User: The target is profilin from Dothideomycetes, with this sequence: MSWQAYIDTSLVGSGNVDSAAIFSVNGKDSWAHSANFKISADEMAELLKAFDDPNSAYANGLKINGEKYTVIQVLDNVLRTKKGKEGLVAAKTVQALIIAHHPESVLTNACSATVEQLAEYLKGVGY
The starting antibody Fv, numbered sequentially along each chain, is: VH: EVQLVESGPGLVKPSETLSLTCTVSRFSVSSRYLTWIRQPPGKGLEWIGGITATGKTYYSSWAKSRVTISVDTSKNQFSLKLSSVTAADTAVYYCARFSVSPSSFNLMVDLWGQGTLVTVSS VL: DIQMTQSPSSLSASVGDRVTITCQSIKSSKIIELGWYQQKPGKAPKLLIYEASSLQSGVPSRFSGSGSGTDFTLTISSLQPEDFATYYCAGSKLLSRRLTFGQGTKVEIK

Backbone model:
Amino acid sequence: MSWQAYIDTSLVGSGNVDSAAIFSVNGKDSWAHSANFKISADEMAELLKAFDDPNSAYANGLKINGEKYTVIQVLDNVLRTKKGKEGLVAAKTVQALIIAHHPESVLTNACSATVEQLAEYLKGVGY
Amino acid sequence: EVQLVESGPGLVKPSETLSLTCTVSRFSVSSRYLTWIRQPPGKGLEWIGGITATGKTYYSSWAKSRVTISVDTSKNQFSLKLSSVTAADTAVYYCARFSVSPSSFNLMVDLWGQGTLVTVSS
Amino acid sequence: DIQMTQSPSSLSASVGDRVTITCQSIKSSKIIELGWYQQKPGKAPKLLIYEASSLQSGVPSRFSGSGSGTDFTLTISSLQPEDFATYYCAGSKLLSRRLTFGQGTKVEIK
């Protein structure tokens, strides 16, 4: 199964995510992404920094796919954000970084559960 | 030379517990998804179950009532216990590892032990 | 648990023949991870194909895999003497962590 199939079935196919991307955990390699969901090198750098130094991200927010999000929580390699009723959840595993956006019709906690389920699966199999 | 080596008794009496250990070299048991697979003589491969890098266990439907898979990180080993054995449990038992590939997801068993025959007989 | 059915159970073929083995999930269960294994007597199985169609490193290009969803095929384009063995498919569903082997297909010399 390709990485794109995990985006399309496990993330978007859940109904809790409308766009997602999967990168190597250092953010350097894009393994798959939804159409129109692109993360620039500068955006990735700030996202990765937020996992290690969340206080700046809490204060300033993060820009992802050209849009600014308020950082709500960074805990246990999971980063949760909101933009109004929309939101974005990112999770790190051993080898991967999962990034998922949810629409206004979906609660951030439902998106987070979906992302964390995939992250737990990947961690368990060595990704 | 990454290796998995099965060890344990080759003969087990009916109704007793079959107990095998897999000793792992050149990688940590806590870093990969590890599994036990068996093959009765002249028959096909049968997945028993596995233990994830995070310590969660998954079993085939037939196995879940009788099988325990566990890990000992200090010895870099993982083990299989199969309770209440019968002649039907006579098989070659393999320990094995699920694959991990850079940049491409590949979840298949790609590294196998040599296998050890366990015979259930009085 | 899913069930995987291989066809045929056995076949006889000559060196140079094109050989096709099929694997199907029962009850139309969608397979997300599908691989093919070769096993010779007294040996552990060897992975040939992963992701239904991707060739494992070191495996000859005469081996190929195809299919998606519930129906999968292993093809050996020109059978060689070392290819006489038993072949197994193995599959799993999305996120299950559970693997199921097909019952095997024995490829014998004519």
């Amino acid at each position: 199964m390709s990485w794109q199939a995990y985006i399309d079935t496990s993330l978007v196919g859940s109904g809790n995510v409308d766009s997602a991307a999967i990168f190597s955990v250092n953010g350097k390699d894009s393994w798959a992404h939804s159409a129109n969901f692109k993360i620039s090198a500068d955006e990735m750098a700030e996202l990765l920094k937020a996992f290690d130094d969340p206080n700046s991200a809490y204060a300033n927010g993060l820009k992802i796919n050209g849009e600014k999000y308020t950082v709500i929580q960074v805990l246990d390699n999971v980063l949760r954000t909101k933009k109004g009723k929309e939101g974005l959840v990112a999770a790190k595993t051993v080898q991967a970084l999962i990034i998922a956006h949810h629409p206004e019709s979906v609660l951030t906690n439902a998106c987070s559960a979906t992302v964390e389920q995939l992250a737990e699966y990947l961690k368990g199999v060595g990704y | 030379e990454v290796q998995l080596v099965e060890s344990g008794p080759g003969l087990v009496k009916p109704s007793e517990t079959l107990s095998l250990t897999c000793t792992v070299s050149r990688f940590s048991v806590s870093s990969r998804y590890l599994t036990w697979i068996r093959q009765p003589p002249g028959k096909g491969l049968e997945w028993i179950g596995g233990i994830t890098a995070t310590g969660k266990t998954y079993y085939s439907s037939w196995a879940k009532s009788r099988v325990t898979i566990s890990v000992d990180t200090s010895k870099n080993q993982f083990s299989l216990k199969l309770s209440s054995v019968t002649a039907a449990d006579t098989a070659v038992y393999y320990c094995a590892r699920f694959s991990v590939s850079p940049s491409s997801f590949n979840l298949m068993v790609d590294l196998w032990g040599q296998g050890t025959l366990v015979t259930v007989s009085s | 648990d899913i069930q995987m059915t291989q066809s045929p159970s056995s076949l006889s073929a000559s060196v140079g023949d094109r050989v096709t083995i099929t694997c199907q999930s029962i009850k139309s269960s969608k397979i997300i991870e599908l691989g093919w294994y070769q096993q010779k007597p007294g040996k552990a199985p060897k992975l040939l194909i992963y992701e239904a169609s991707s060739l494992q490193s070191g495996v000859p290009s005469r081996f190929s895999g195809s299919g998606s969803g519930t129906d999968f095929t292993l093809t050996i384009s020109s059978l060689q003497p070392e290819d006489f063995a038993t072949y197994y498919c193995a599959g799993s569903k999305l996120l299950s962590r559970r693997l199921t082997f097909g019952q095997g297909t024995k490829v014998e010399i004519k």

Expert: All structures and binding outcomes here are computational estimates, and none has been measured.

User: Does VH p.Thr54Tyr with VL p.Leu94Ile enhance binding?

Expert: No, it reduces predicted binding. VH Thr54 hydrogen-bonds to profilin's Glu120, whereas the longer tyrosine only rests against Lys123 and Gly124. VL Leu94 touches the target's Met1, Tyr6, Thr9 and Ser10, but isoleucine, branched closer to the backbone, reaches only Tyr6. VH Phe105 also loses some packing. Either substitution could be responsible.

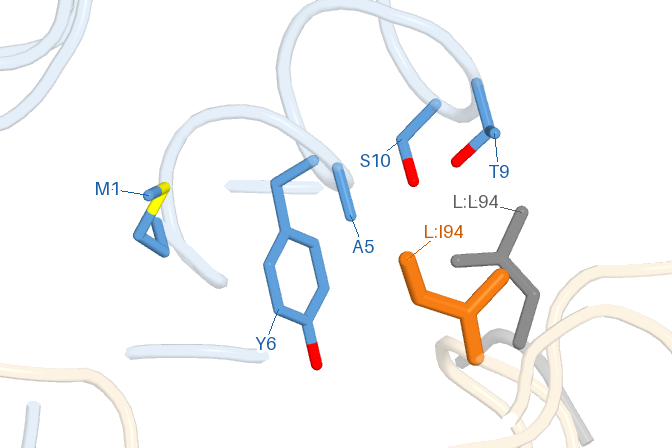
VL p.Leu94Ile near profilin's Met1, Tyr6, Thr9 and Ser10, with the old side chain gray, the new one orange and target residues blue. Each close-up shows one of several predicted models, with close polar atoms joined by dashes; the text counts only contacts that most of the models share.

User: Could VH p.Thr52Tyr with VH p.Phe105Leu cost the binder some of its grip?

Expert: Yes, the predicted grip loosens sharply. In the parent sequence, VH Thr52 lies against profilin's Gly124, and VH Phe105 sits among Trp3, Tyr6, Tyr121, Leu122, Val125 and Tyr127. The variant has no reliable bound arrangement, so its contacts are unknown. Tyrosine may be too bulky for the close approach to Gly124, but the substitutions cannot be separated.

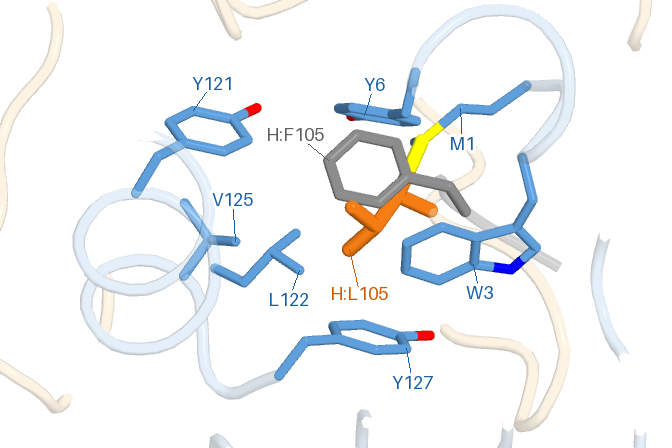
VH p.Phe105Leu with profilin's Trp3, Tyr6, Tyr121 and Tyr127.

User: Would VH p.Thr52His with VL p.Glu33Met bind less well than the parent sequence?

Expert: Yes, far less well in the prediction, again with no dependable placement. Histidine puts another ring where VH Thr52 meets profilin's Gly124. Methionine cannot accept a hydrogen bond from the target's Met1 backbone as well as VL Glu33 does. Either may contribute.

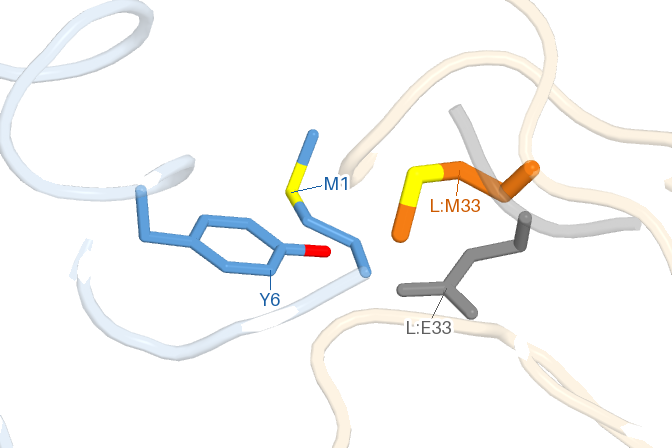
VL p.Glu33Met beside profilin's Met1 and Tyr6, with the variant overlaid on the parent's pose.

User: Does VH p.Arg32Leu with VH p.Tyr33Phe enhance binding?

Expert: No, predicted binding falls steeply. VH Arg32 only grazes profilin's Gly124, while VH Tyr33 lies against Val125. The pair removes a charge and a hydroxyl, but the variant cannot be placed with confidence, and the old contacts do not explain so large a drop.

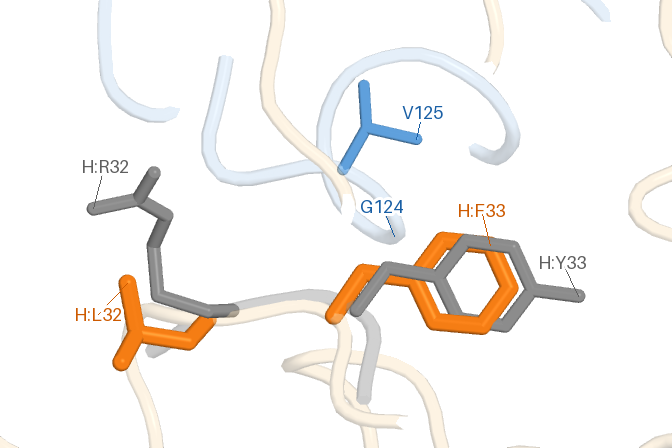
VH p.Arg32Leu and p.Tyr33Phe near profilin's Gly124 and Val125.

User: Could VH p.Phe105Gly with VL p.Leu99Trp loosen the grip?

Expert: No, the modelled grip tightens, and this becomes the parent sequence. VH Gly105 gives up the ring's extensive packing and makes a backbone hydrogen bond to profilin's Tyr6. VH Pro102 gains one to Trp3, VH Val100 meets Val125 and VH Lys56 meets Glu120, while VH Ser101 and Ser104 lose their bonds to Tyr127.

Glycine's small size and flexibility may let CDR-H3 settle differently against the target's first helix. Neither leucine nor tryptophan at VL 99 makes lasting target contact, though an indirect contribution is possible.

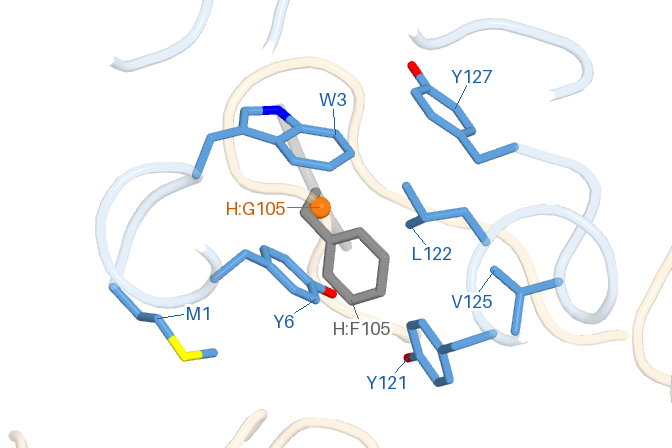
VH p.Phe105Gly among profilin's Trp3, Tyr6, Tyr121 and Tyr127.

User: Would VH p.Gly105Gln with VL p.Glu33Gln bind less well than this new parent?

Expert: Yes, it is predicted to bind much less well. VH Gln105 touches profilin's Ser2, Trp3 and Tyr6 and hydrogen-bonds to Tyr6. However, VH Ser104 loses the backbone bond it has with Trp3 in the parent, and VH Val100 leaves Val125. The added side chain may displace the loop. VL 33 loses its charge but only brushes Tyr6 and Tyr121 either way.

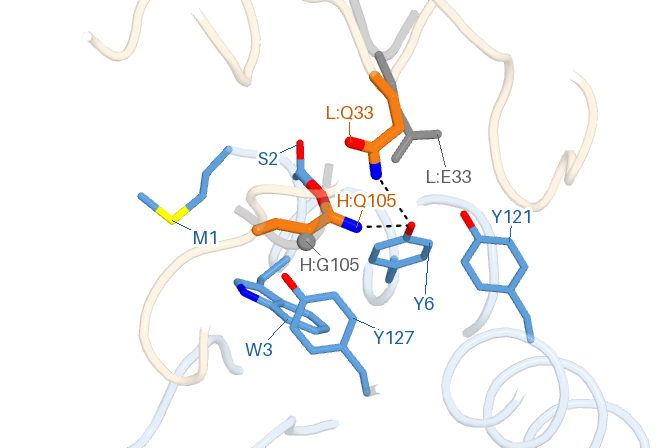
VH p.Gly105Gln and VL p.Glu33Gln near profilin's Ser2, Trp3, Tyr6 and Tyr121.

User: Does VH p.Arg32Lys with VH p.Val100Leu enhance binding?

Expert: No, it reduces computed binding. VH Leu100 keeps valine's contacts with profilin's Val125 and Tyr127 and adds a backbone bond to Tyr127, while VH Lys32 stays peripheral. VL Ile31 leaves the target's Ala5 and VL Leu95 leaves Ser10. These small shifts offer no clear explanation.

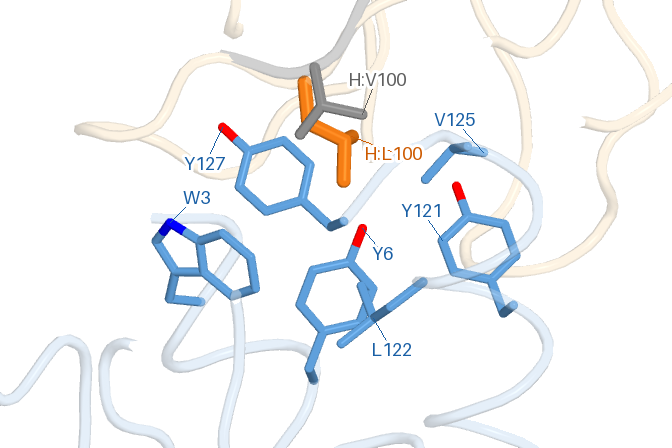
VH p.Val100Leu near profilin's Trp3, Val125 and Tyr127.

User: Could VH p.Pro102Leu with VL p.Leu95Trp cost some grip?

Expert: Yes, a great deal of it in the prediction. VH Leu102 keeps the backbone bond to profilin's Trp3 and adds packing and a bond with Tyr127. VL Trp95 retains leucine's contacts with Tyr6, Ser10 and Tyr121, reaches Leu118 and hydrogen-bonds to Ser10. The added contacts do not explain the drop. Losing proline's rigidity or wedging a large ring between two helices might.

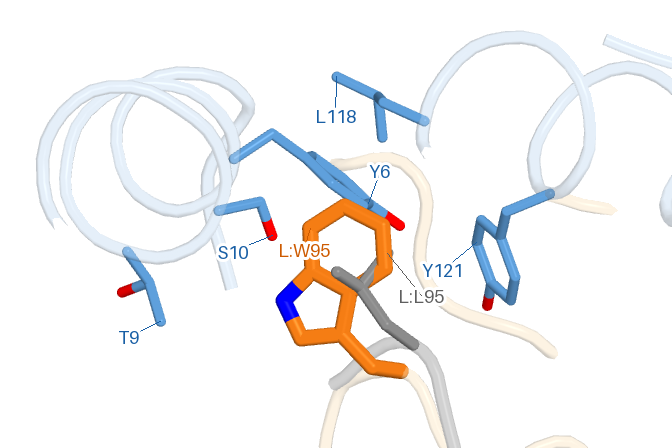
VL p.Leu95Trp among profilin's Tyr6, Ser10, Leu118 and Tyr121.

User: Would VH p.Asn106Ser with VL p.Lys93Tyr bind less well?

Expert: No, it is expected to bind better, and both substitutions pass into the parent sequence. Neither position touches profilin consistently, before or after. VL Ile31 even loses the target's Ala5, and VL Leu95 loses Ser10. Both substitutions adjoin contacting residues in CDR-H3 and CDR-L3, so they may help shape those loops, but the contacts do not show why the pair helps.

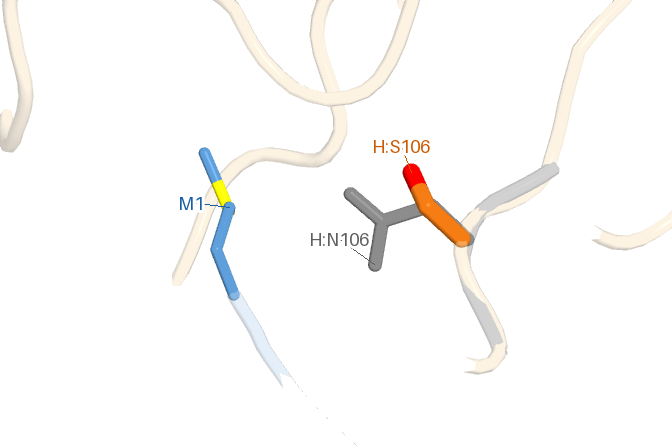
VH p.Asn106Ser with profilin's Met1.

User: Does VH p.Ser104Leu with VL p.Glu33Leu enhance binding?

Expert: No, predicted binding weakens. VH Ser104 pairs its backbone with that of profilin's Trp3, whereas leucine merely skims Ser2 and Tyr127. VL 33 remains marginal. The binder appears to shift: VH Ser99 and Val100 gain backbone bonds to the target's Tyr127 and Gln95, but VH Thr54 loses Glu120 and Lys123. Those gains seem a poor exchange.

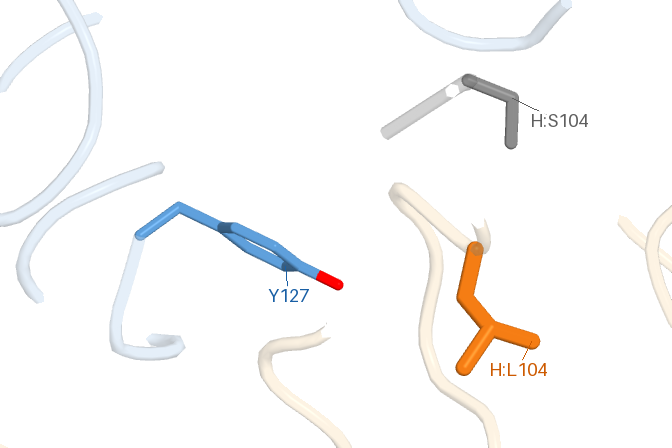
VH p.Ser104Leu near profilin's Tyr127, with the parent overlaid on the variant's pose.

User: Could VH p.Gly105Ser with VL p.Glu33Asp loosen the grip?

Expert: Yes, the modelled grip loosens. VH Ser105 touches profilin's Trp3 and Tyr6, but its hydrogen bonds go to the Met1 backbone instead of Tyr6. VL Asp33 also bonds to that backbone. Meanwhile, VH Thr54 and Lys56 both lose the target's Glu120. Holding a probably mobile chain end may not make up for releasing this helix residue.

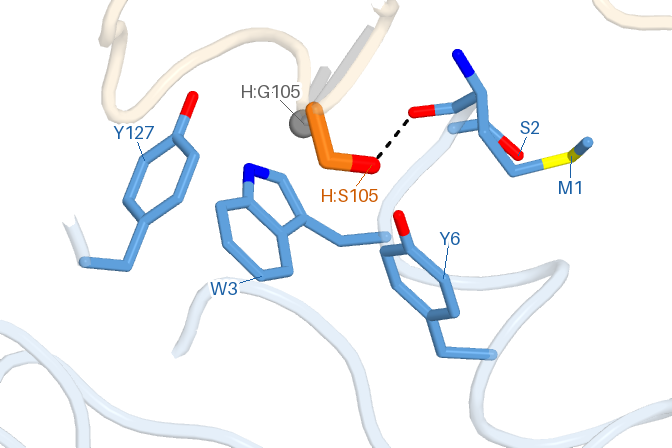
VH p.Gly105Ser near profilin's Met1, Trp3 and Tyr6.

User: Would VL p.Leu34Ser with VL p.Leu94Asn bind less well?

Expert: Yes, far less well by prediction. VL Leu94 covers profilin's Ala5 and Tyr6, while asparagine instead touches Met1 and hydrogen-bonds to Ser10. A polar amide probably suits that nonpolar patch poorly. VL 34 has no stable target contact in either form, but serine there could weaken the loop's internal support.

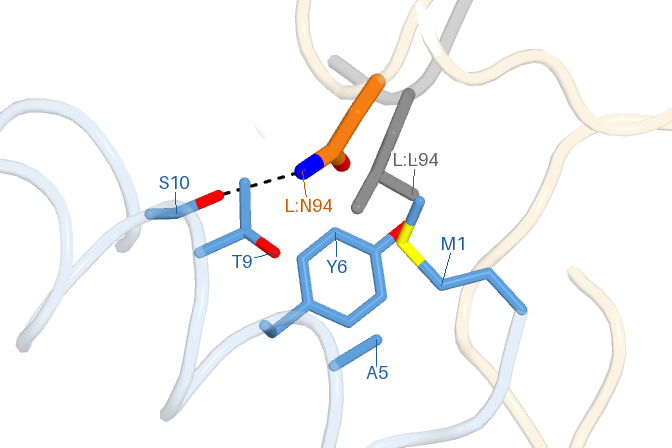
VL p.Leu94Asn near profilin's Met1, Ala5, Tyr6 and Ser10.

User: Does VH p.Gly105Phe with VL p.Trp99Ile enhance binding?

Expert: No, it greatly reduces predicted binding. The restored VH Phe105 nestles against profilin's Trp3, Tyr6, Leu122 and Tyr127, but the backbone bonds from VH 105 to Tyr6 and VH Ser104 to Trp3 disappear. VH Leu107 also leaves Val125, and VL Leu94 leaves Ala5. This fits a preference for glycine, although VL 99, still without steady target contact, changes too and may share responsibility.

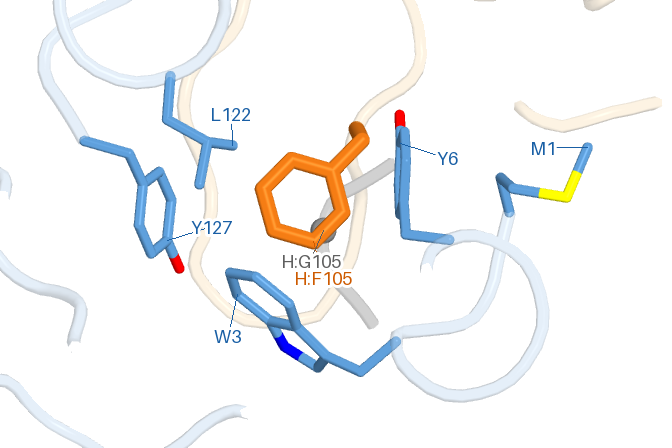
VH p.Gly105Phe among profilin's Trp3, Tyr6, Leu122 and Tyr127.

User: Could VH p.Val100Ile with VH p.Pro102Val cost some grip?

Expert: Yes, the computed grip slackens. VH Ile100 keeps profilin's Val125 and Tyr127 and reaches Trp3. VH Val102 keeps the backbone bond to Trp3 and touches Tyr127, and both new residues bond to Tyr127 through their backbones. The contacts do not account for the loss, though proline may hold the loop in a more useful shape.

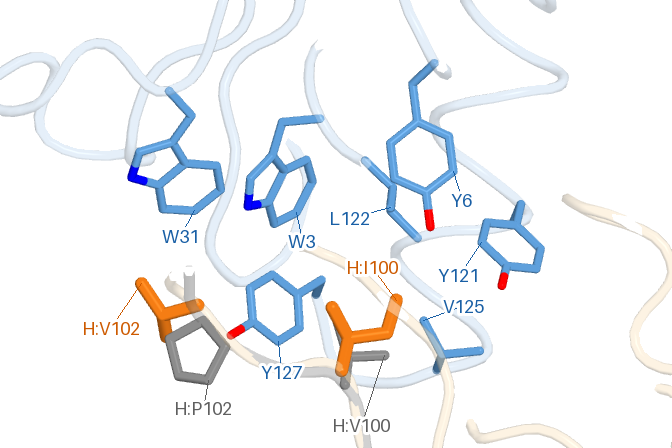
VH p.Val100Ile and p.Pro102Val near profilin's Trp3, Val125 and Tyr127.

User: Which design is best overall, and what does this target want?

Expert: The best comes from step nine and carries VH p.Phe105Gly and p.Asn106Ser with VL p.Lys93Tyr and p.Leu99Trp. It is predicted to bind far better than the start, with a confidently modelled interface. Its sequence is: VH: EVQLVESGPGLVKPSETLSLTCTVSRFSVSSRYLTWIRQPPGKGLEWIGGITATGKTYYSSWAKSRVTISVDTSKNQFSLKLSSVTAADTAVYYCARFSVSPSSGSLMVDLWGQGTLVTVSS VL: DIQMTQSPSSLSASVGDRVTITCQSIKSSKIIELGWYQQKPGKAPKLLIYEASSLQSGVPSRFSGSGSGTDFTLTISSLQPEDFATYYCAGSYLLSRRWTFGQGTKVEIK

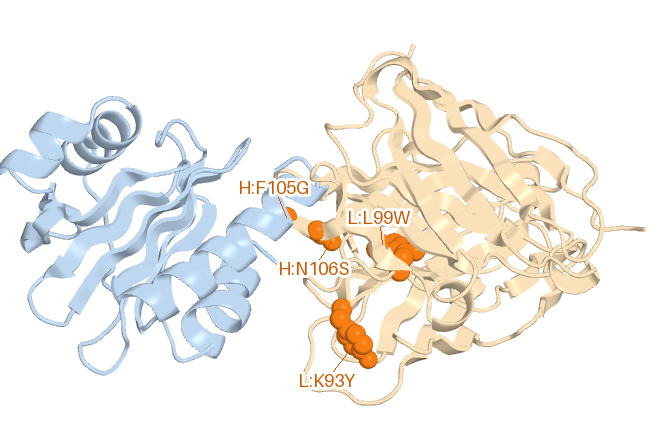
The final complex, with profilin pale blue, the binder pale orange and side chains that differ from the start as orange spheres.

The predictions favor a binder spanning profilin's two terminal helices. At the N-terminal helix, VH Pro102, Ser104 and Gly105 make backbone bonds to Trp3 and Tyr6, which appears to call for compact residues, especially glycine at 105. VL Leu94 and Leu95 give moderately sized nonpolar cover to the target's Ala5, Tyr6 and Tyr121, with VL Arg97 also on Tyr121 and VL Glu51 on Met1.

At the C-terminal helix, they favor small VH Thr52 and Ala53 against Gly124, with Ala53 bonding backbone to backbone. The target's Glu120 takes a hydrogen bond from VH Thr54 and a salt bridge from VH Lys56. VH Tyr33, Val100 and Leu107 supply hydrophobic packing around Val125.

Every substitution comes paired, so individual effects remain inferences. With that limit, the predictions argue against rings at VH 52, any of the tested side chains at VH 105, replacing VH Pro102, a polar residue at VL 94, a bulky one at VL 95, and trading the Glu120 or Trp3 bonds for extra contact with profilin's chain ends.